# Designing a minibinder against an Actinobacillus phage tail protein

The target is a phage tail protein from Actinobacillus, possibly one domain of it.

Target sequence: MALKTLPWCPQPGYTVEEEPRRKVLNYGNGYQQRIEDGINTLLRKYSVTYKIKNNESAQFRSFMKEHGGVRAFYFKDVALGGELVKVVCTKFPRQAGKTYTIFTCEFEEVV

Starting binder: MTQEEWQAFGKDFEEAKEAMKEAVKKNGLKVLEEATKKVYEKFKNNPAYGDVEKWIEQMVDDVIEEFD

Co-folded model of the target and the binder:
């Protein structure tokens, strides 16, 4: 099943964080062992603002609700030359304005 | 592009919006077309060229709202 691509353009200058995943195992003898958390990659986290005309804001919100924070979609990462990154959106609070509604989204890369 | 370059681009874009507001405040909305062309020329070589047009449209809308 093909994943959808988020069709709206983000505001420029968004931030990305890369976070290595690892687990810490604690043995009963006091030793600790660190292992990678199930995946052997840096996962990206994005804080992205969308400025959406009010007549499209319901469509934007419906896209985010449809994915429910668990279903992945493609995000076009302009800073990476338009590379499509598979992400889930964990938060999308909004503030309505006269012409635009501002969505402040948090995306997390998934494999 | 690096994260620093991307953030600097975002900051430059906000500065351009403030400059447009100042030009309109000083000279009225009649200068908006010329000011928009200056912003476009400043950013036309950015790798996200298509998105620049959308961002400029949004910038112009914001300026019009402020002085309408």
């Amino acid at each position: 099943m093909a994943l959808k691509t988020l069709p709206w353009c983000p505001q420029p200058g968004y931030t990305v964080e890369e976070e290595p995943r690892r687990k810490v195992l604690n043995y009963g003898n006091g030793y600790q062992q660190r292992i990678e958390d199930g995946i052997n990659t840096l996962l990206r986290k994005y804080s992205v603002t969308y400025k959406i005309k009010n007549n499209e804001s319901a469509q934007f919100r419906s896209f985010m609700k449809e994915h429910g924070g668990v279903r992945a979609f493609y995000f076009k990462d302009v800073a990476l030359g338009g590379e499509l990154v598979k992400v889930v959106c964990t938060k999308f609070p909004r503030q309505a304005g006269k012409t635009y509604t501002i969505f402040t989204c948090e995306f997390e890369e998934v494999v | 592009m690096t994260q620093e370059e991307w953030q600097a681009f975002g900051k430059d874009f906000e500065e351009a919006k403030e400059a447009m507001k100042e030009a309109v405040k000083k000279n009225g909305l009649k200068v908006l077309e010329e000011a928009t062309k200056k912003v476009y020329e400043k950013f036309k070589n950015n790798p996200a060229y298509g998105d620049v047009e959308k961002w400029i449209e949004q910038m112009v809308d914001d300026v019009i709202e402020e002085f309408d």

All structures and changes in binding here are computed predictions, unconfirmed by measurement.

## Round 1

The template, our best design so far, is initially the starting binder. Is its predicted binding stronger or weaker with Q3R, Q7L, E57K and D61E?

Prediction: Much weaker, with no reliable pose. In the template, binder Gln3 hydrogen-bonds to the backbone of target Tyr14 and Val16, while binder Glu57 forms a salt bridge with target Lys53. Lys57 would turn that attraction into repulsion, one possible cause among four substitutions.

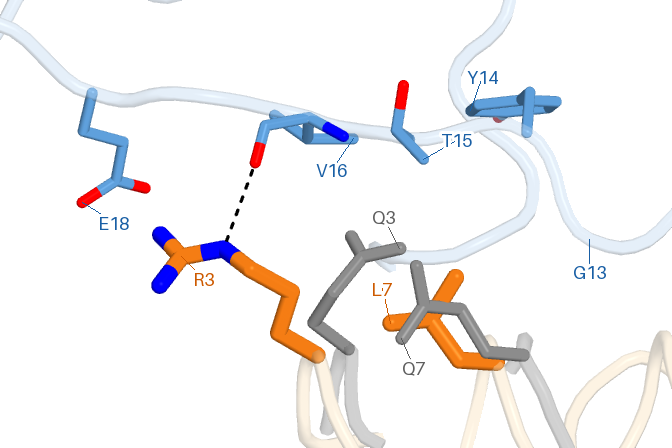
Q3R and Q7L near target Tyr14, Thr15 and Val16, with old side chains gray, new ones orange and target residues blue. These views use one predicted model apiece and draw its polar contacts as dashes; the text counts only contacts that most of the models share.

## Round 2

Is the predicted effect of Q58Y and D61S on affinity enhancing, neutral or detrimental?

Prediction: Strongly detrimental, and the binder's placement is uncertain. In the template's third helix, Gln58 hydrogen-bonds to target Gln11 and the Lys51 backbone, and Asp61 to target Tyr100. A bulky tyrosine and a short serine may be unable to reproduce this network.

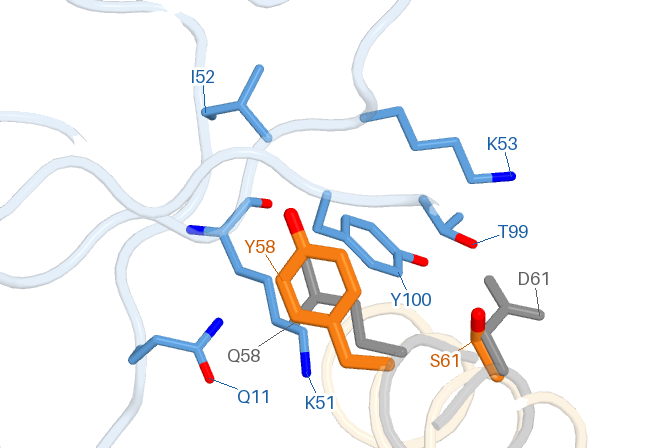
Q58Y and D61S, laid onto the template's pose, near target Gln11, Lys51 and Tyr100.

## Round 3

Can a variant with M1Q and Q3Y out-bind the template in the model?

Prediction: Yes, it can. In the first helix, Tyr3 gives up glutamine's backbone hydrogen bonds but lies against target Val16, Tyr46, Asp77, Ala79 and Leu80, and hydrogen-bonds to Arg44, Tyr46 and Asp77. A ring tipped with a hydroxyl seems suited to this partly greasy, partly polar patch.

Binder position 1 trades a backbone bond with target Ala79 for one to the Gly81 backbone, and binder Tyr49 now meets target Val78. The substitutions share the credit, and both enter the template.

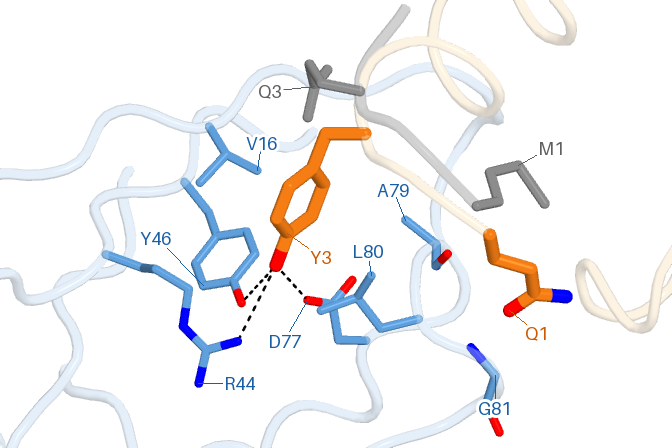
Q3Y and M1Q near target Val16, Arg44, Tyr46, Asp77 and Gly81.

## Round 4

Choose the word for predicted binding with F13V and E65Q: stronger or weaker?

Prediction: Weaker. Binder Val13 still touches target Pro12, as phenylalanine does. Gln65 stays against target Lys98 but loses the hydrogen bond to Thr99. That loss, the missing negative charge or the smaller side chain at 13 could be responsible.

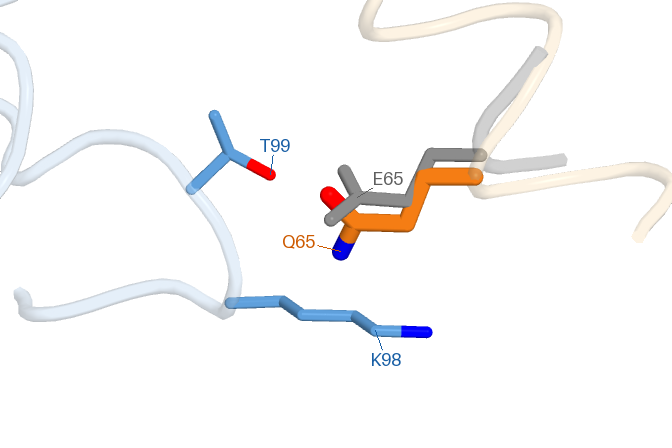
E65Q beside target Lys98 and Thr99.

## Round 5

How would you classify the expected effect of Q1N, G10D, D62A and E65A: enhancing, neutral or detrimental?

Prediction: Highly detrimental, leaving no dependable pose. Alanines can make neither binder Asp62's salt bridge to target Lys51 nor binder Glu65's hydrogen bond to target Thr99. Replacing Gly10 may also crowd target Pro12 and Gly13.

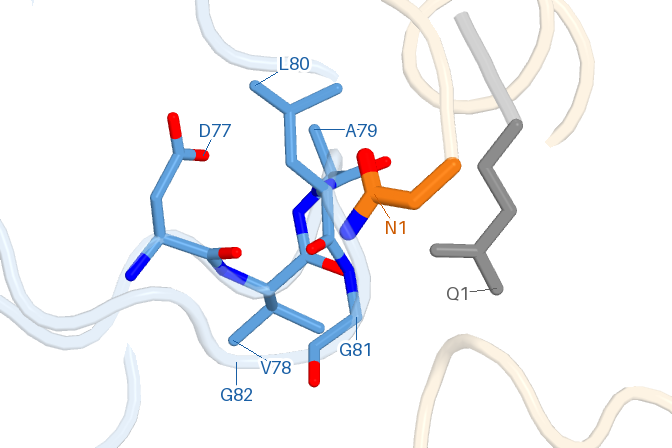
Q1N, laid onto the template's pose, near target Ala79, Leu80 and Gly81.

## Round 6

With Y3R, G10Q, Y49R and E65L, is the binder predicted to outdo the template?

Prediction: No, it falls far short, and its pose is unresolved. The binder gives up the Tyr3 ring, the Tyr49 ring beside target Val78 and the polar group that bonds to target Thr99. Arg3 might also be repelled by target Arg44.

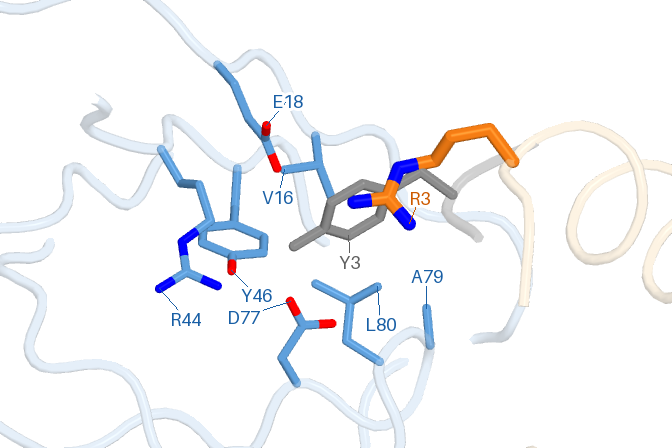
Y3R near target Val16, Arg44, Tyr46 and Asp77.

## Round 7

Do W6K and Q58S make modelled binding stronger or weaker?

Prediction: Much weaker. Binder Trp6 covers target Pro12, Gly13, Tyr14, Val78 and Ala79, whereas lysine reaches only Tyr14 and Ala79. Ser58 still meets target Lys51 and Tyr100 but drops the hydrogen bond to Gln11. Binder Gln1 and Tyr3 lose contacts too, suggesting that the first helix sits less snugly.

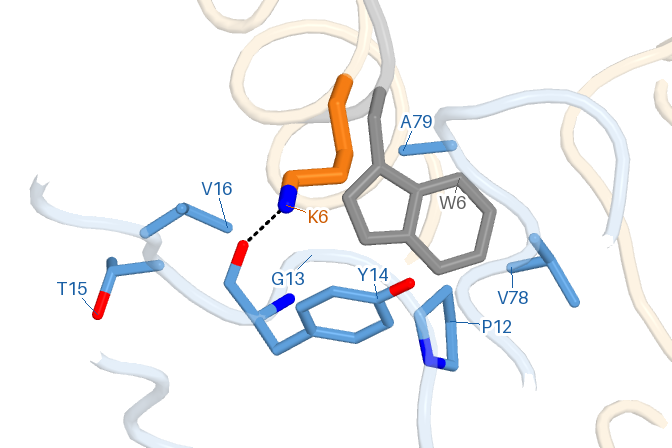
W6K near target Pro12, Tyr14, Val78 and Ala79.

## Round 8

Are Q1Y, Y49E, K54M and E57R together expected to be enhancing, neutral or detrimental?

Prediction: Severely detrimental. Binder Met54 gains packing against target Cys9, and Glu49 touches target Val78 and Gly81. However, Tyr1 loses the hydrogen bond to Gly81, and Arg57 finds no lasting partner in place of the salt bridge to target Lys53. These polar losses may outweigh the added packing.

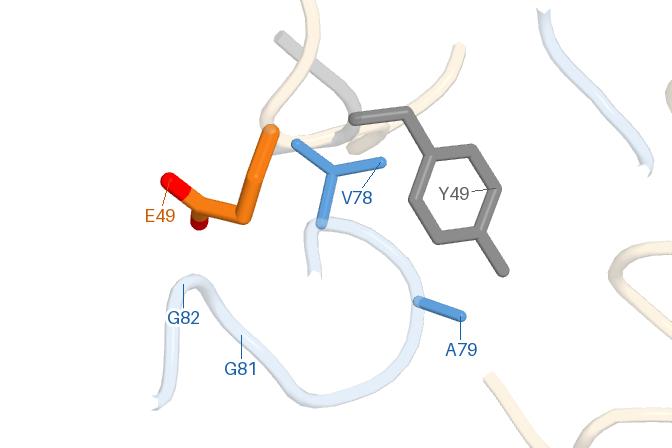
Y49E near target Val78 and Gly81.

## Round 9

Can the Y3E and Q7N variant beat the template's predicted affinity?

Prediction: No, it trails by a wide margin. Binder Glu3 only grazes target Val16, losing tyrosine's packing and hydrogen bonds, and its charge may clash with target Asp77. Position 7 merely skims the target before and after, so position 3 is the likelier cause.

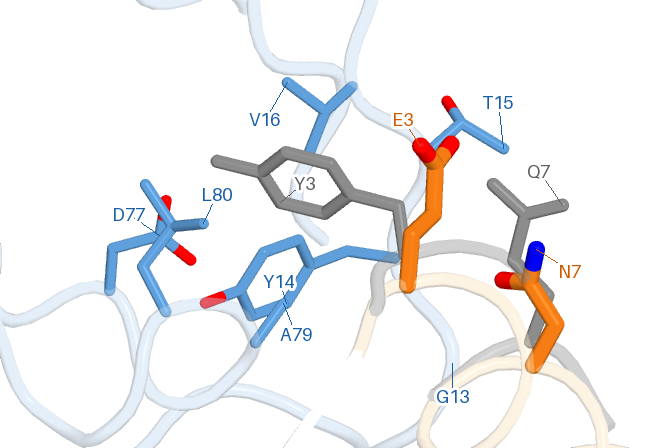
Y3E and Q7N near target Gly13, Tyr14, Val16 and Asp77.

## Round 10

Which describes computed binding with Y3N, W6F, G10L and Y49F: stronger or weaker?

Prediction: Far weaker, with no trustworthy pose. Binder Asn3 is probably too short to span tyrosine's site, Phe6 offers less surface than tryptophan, and Leu10 adds bulk near target Pro12. Their separate effects cannot be read.

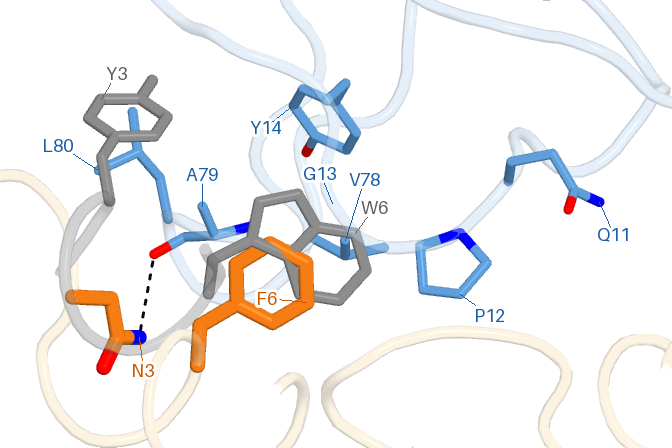
W6F and Y3N near target Pro12, Tyr14, Ala79 and Leu80.

## Round 11

Classify the predicted effect of W6F, F13I, Q58N and D62F: enhancing, neutral or detrimental?

Prediction: Strongly detrimental, and the model cannot place the binder with confidence. Two binder rings that rest on target Pro12 change at once. Meanwhile, Asn58 shortens the reach toward target Gln11, and Phe62 cannot form a salt bridge with target Lys51, so both helices may suffer.

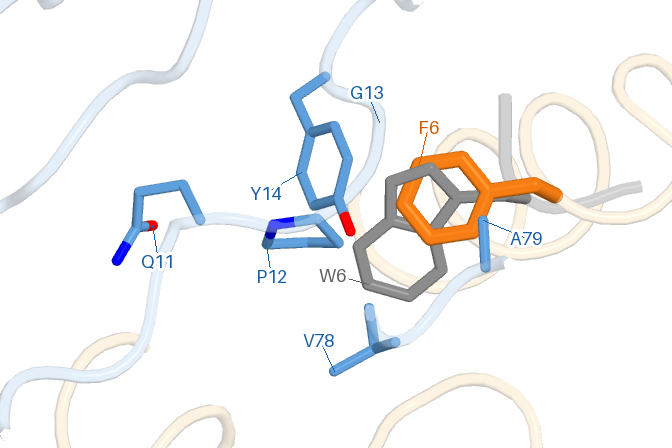
W6F near target Pro12, Gly13, Tyr14 and Val78.

## Round 12

Can E65D with D68Q out-bind the template in the prediction?

Prediction: Yes, it can. Binder Asp65 keeps glutamate's contacts with target Lys98 and Thr99, adding one hydrogen bond to the Thr99 backbone and another from its own backbone to Lys98. The shorter acid seems to fit this loop more closely. Binder Gln68 newly brushes Lys98 and may contribute. Both join the template.

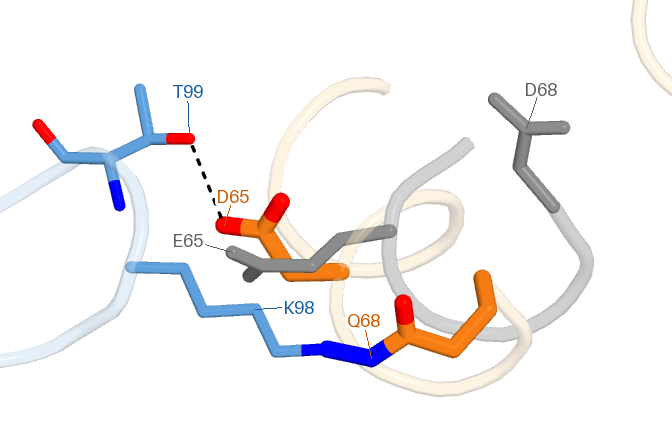
E65D and D68Q beside target Lys98 and Thr99.

## Round 13

Is binding expected to be stronger or weaker with W6F and Y49R?

Prediction: Weaker. Binder Phe6 touches the same target residues as tryptophan, while Arg49 leaves target Val78 and only skims Gly81. Either the smaller ring or the lost Val78 contact could account for the decline.

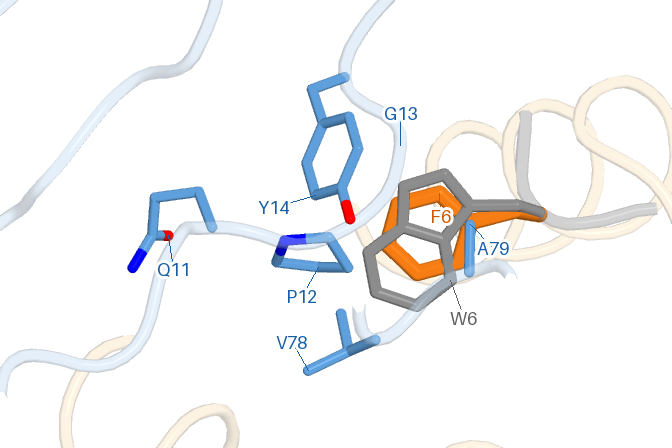
W6F beside target Pro12, Tyr14, Val78 and Ala79.

## Round 14

Would you call the modelled effect of K17G and D61A enhancing, neutral or detrimental?

Prediction: Detrimental. Binder Gly17 removes a positive charge near target Lys51, which ought to help, but glycine tends to destabilize helices. Ala61 loses the hydrogen bond and most of the packing with target Tyr100. Either cost could outweigh the relief.

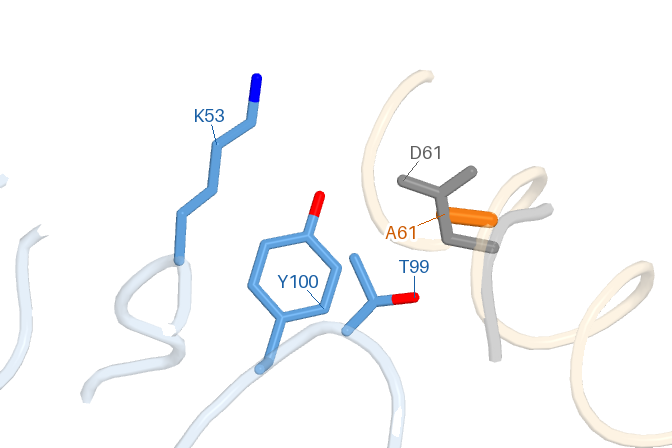
D61A near target Lys53, Thr99 and Tyr100.

## Round 15

Is a variant with Y3L and F13Y predicted to bind better than the template?

Prediction: No, it falls far short. Binder Leu3 retains only target Val16 as a partner, and Gln1 loses its bond to target Gly81. Tyr13 still rests on target Pro12, which suggests that the trouble lies at position 3, where a greasy side chain alone seems insufficient.

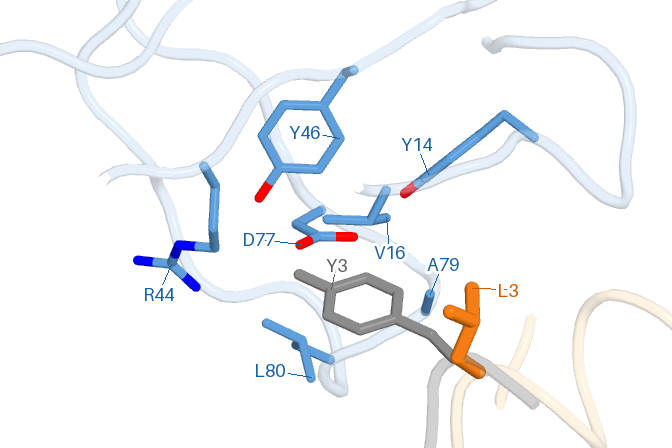
Y3L near target Val16, Arg44, Tyr46 and Asp77.

## Round 16

Pick the word for predicted binding with K38R, K42R, A48Q and D51E: stronger or weaker?

Prediction: Stronger. The longer binder Glu51 keeps target Cys9 and also reaches Val78, which binder Tyr49 releases. Binder Lys54 now packs against Cys9, and Trp6 hydrogen-bonds to the target's Tyr14 backbone. Positions 38, 42 and 48 make no lasting target contact before or after, though indirect effects remain possible. All four substitutions are kept.

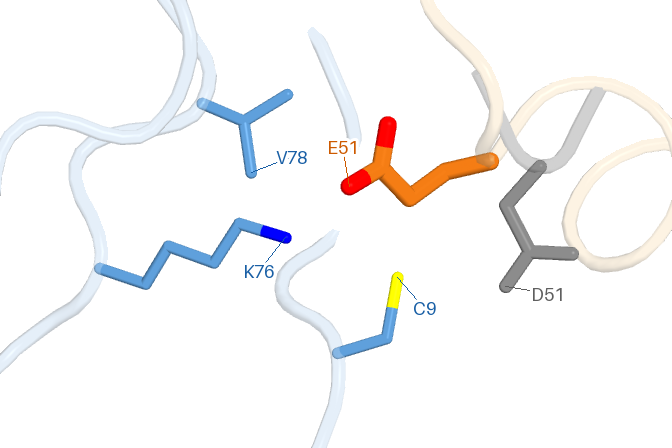
D51E near target Cys9, Lys76 and Val78.

## What this target wants from a binder

The best design combines rounds 3, 12 and 16. It is predicted to bind far better than the starting binder, with a confidently modelled interface.

Final binder: QTYEEWQAFGKDFEEAKEAMKEAVKKNGLKVLEEATKRVYERFKNNPQYGEVEKWIEQMVDDVIDEFQ

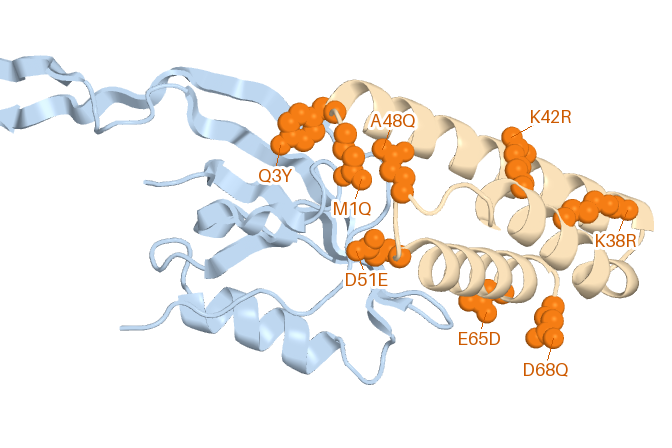
The final complex, with the target pale blue, the binder pale orange and side chains that differ from the start as orange spheres.

Since every round changes several residues, individual preferences are inferences. On the binder's first helix, the predictions favor aromatic rings. Tyr3 supplies both packing and hydrogen bonds around target Arg44, Tyr46 and Asp77, while Trp6 spans Pro12 to Tyr14 and reaches Val78 and Ala79. Binder Phe9, Phe13 and the third helix's Trp55 also gather around target Pro12. At the chain's start, Gln1 bonds to the target's Gly81 backbone.

Along the third helix, the predictions favor polar side chains of suitable length. Binder Gln58 links target Gln11 and Lys51, Asp61 meets Tyr100, Asp62 pairs with Lys51, and Asp65 holds the Lys98 and Thr99 loop. Binder Glu51 packs against target Cys9 and Val78.

The predictions disfavor variants that replace Tyr3, Trp6 or Gln58, enlarge Gly10, put a positive charge at 57, or remove the acids at 61, 62 or 65.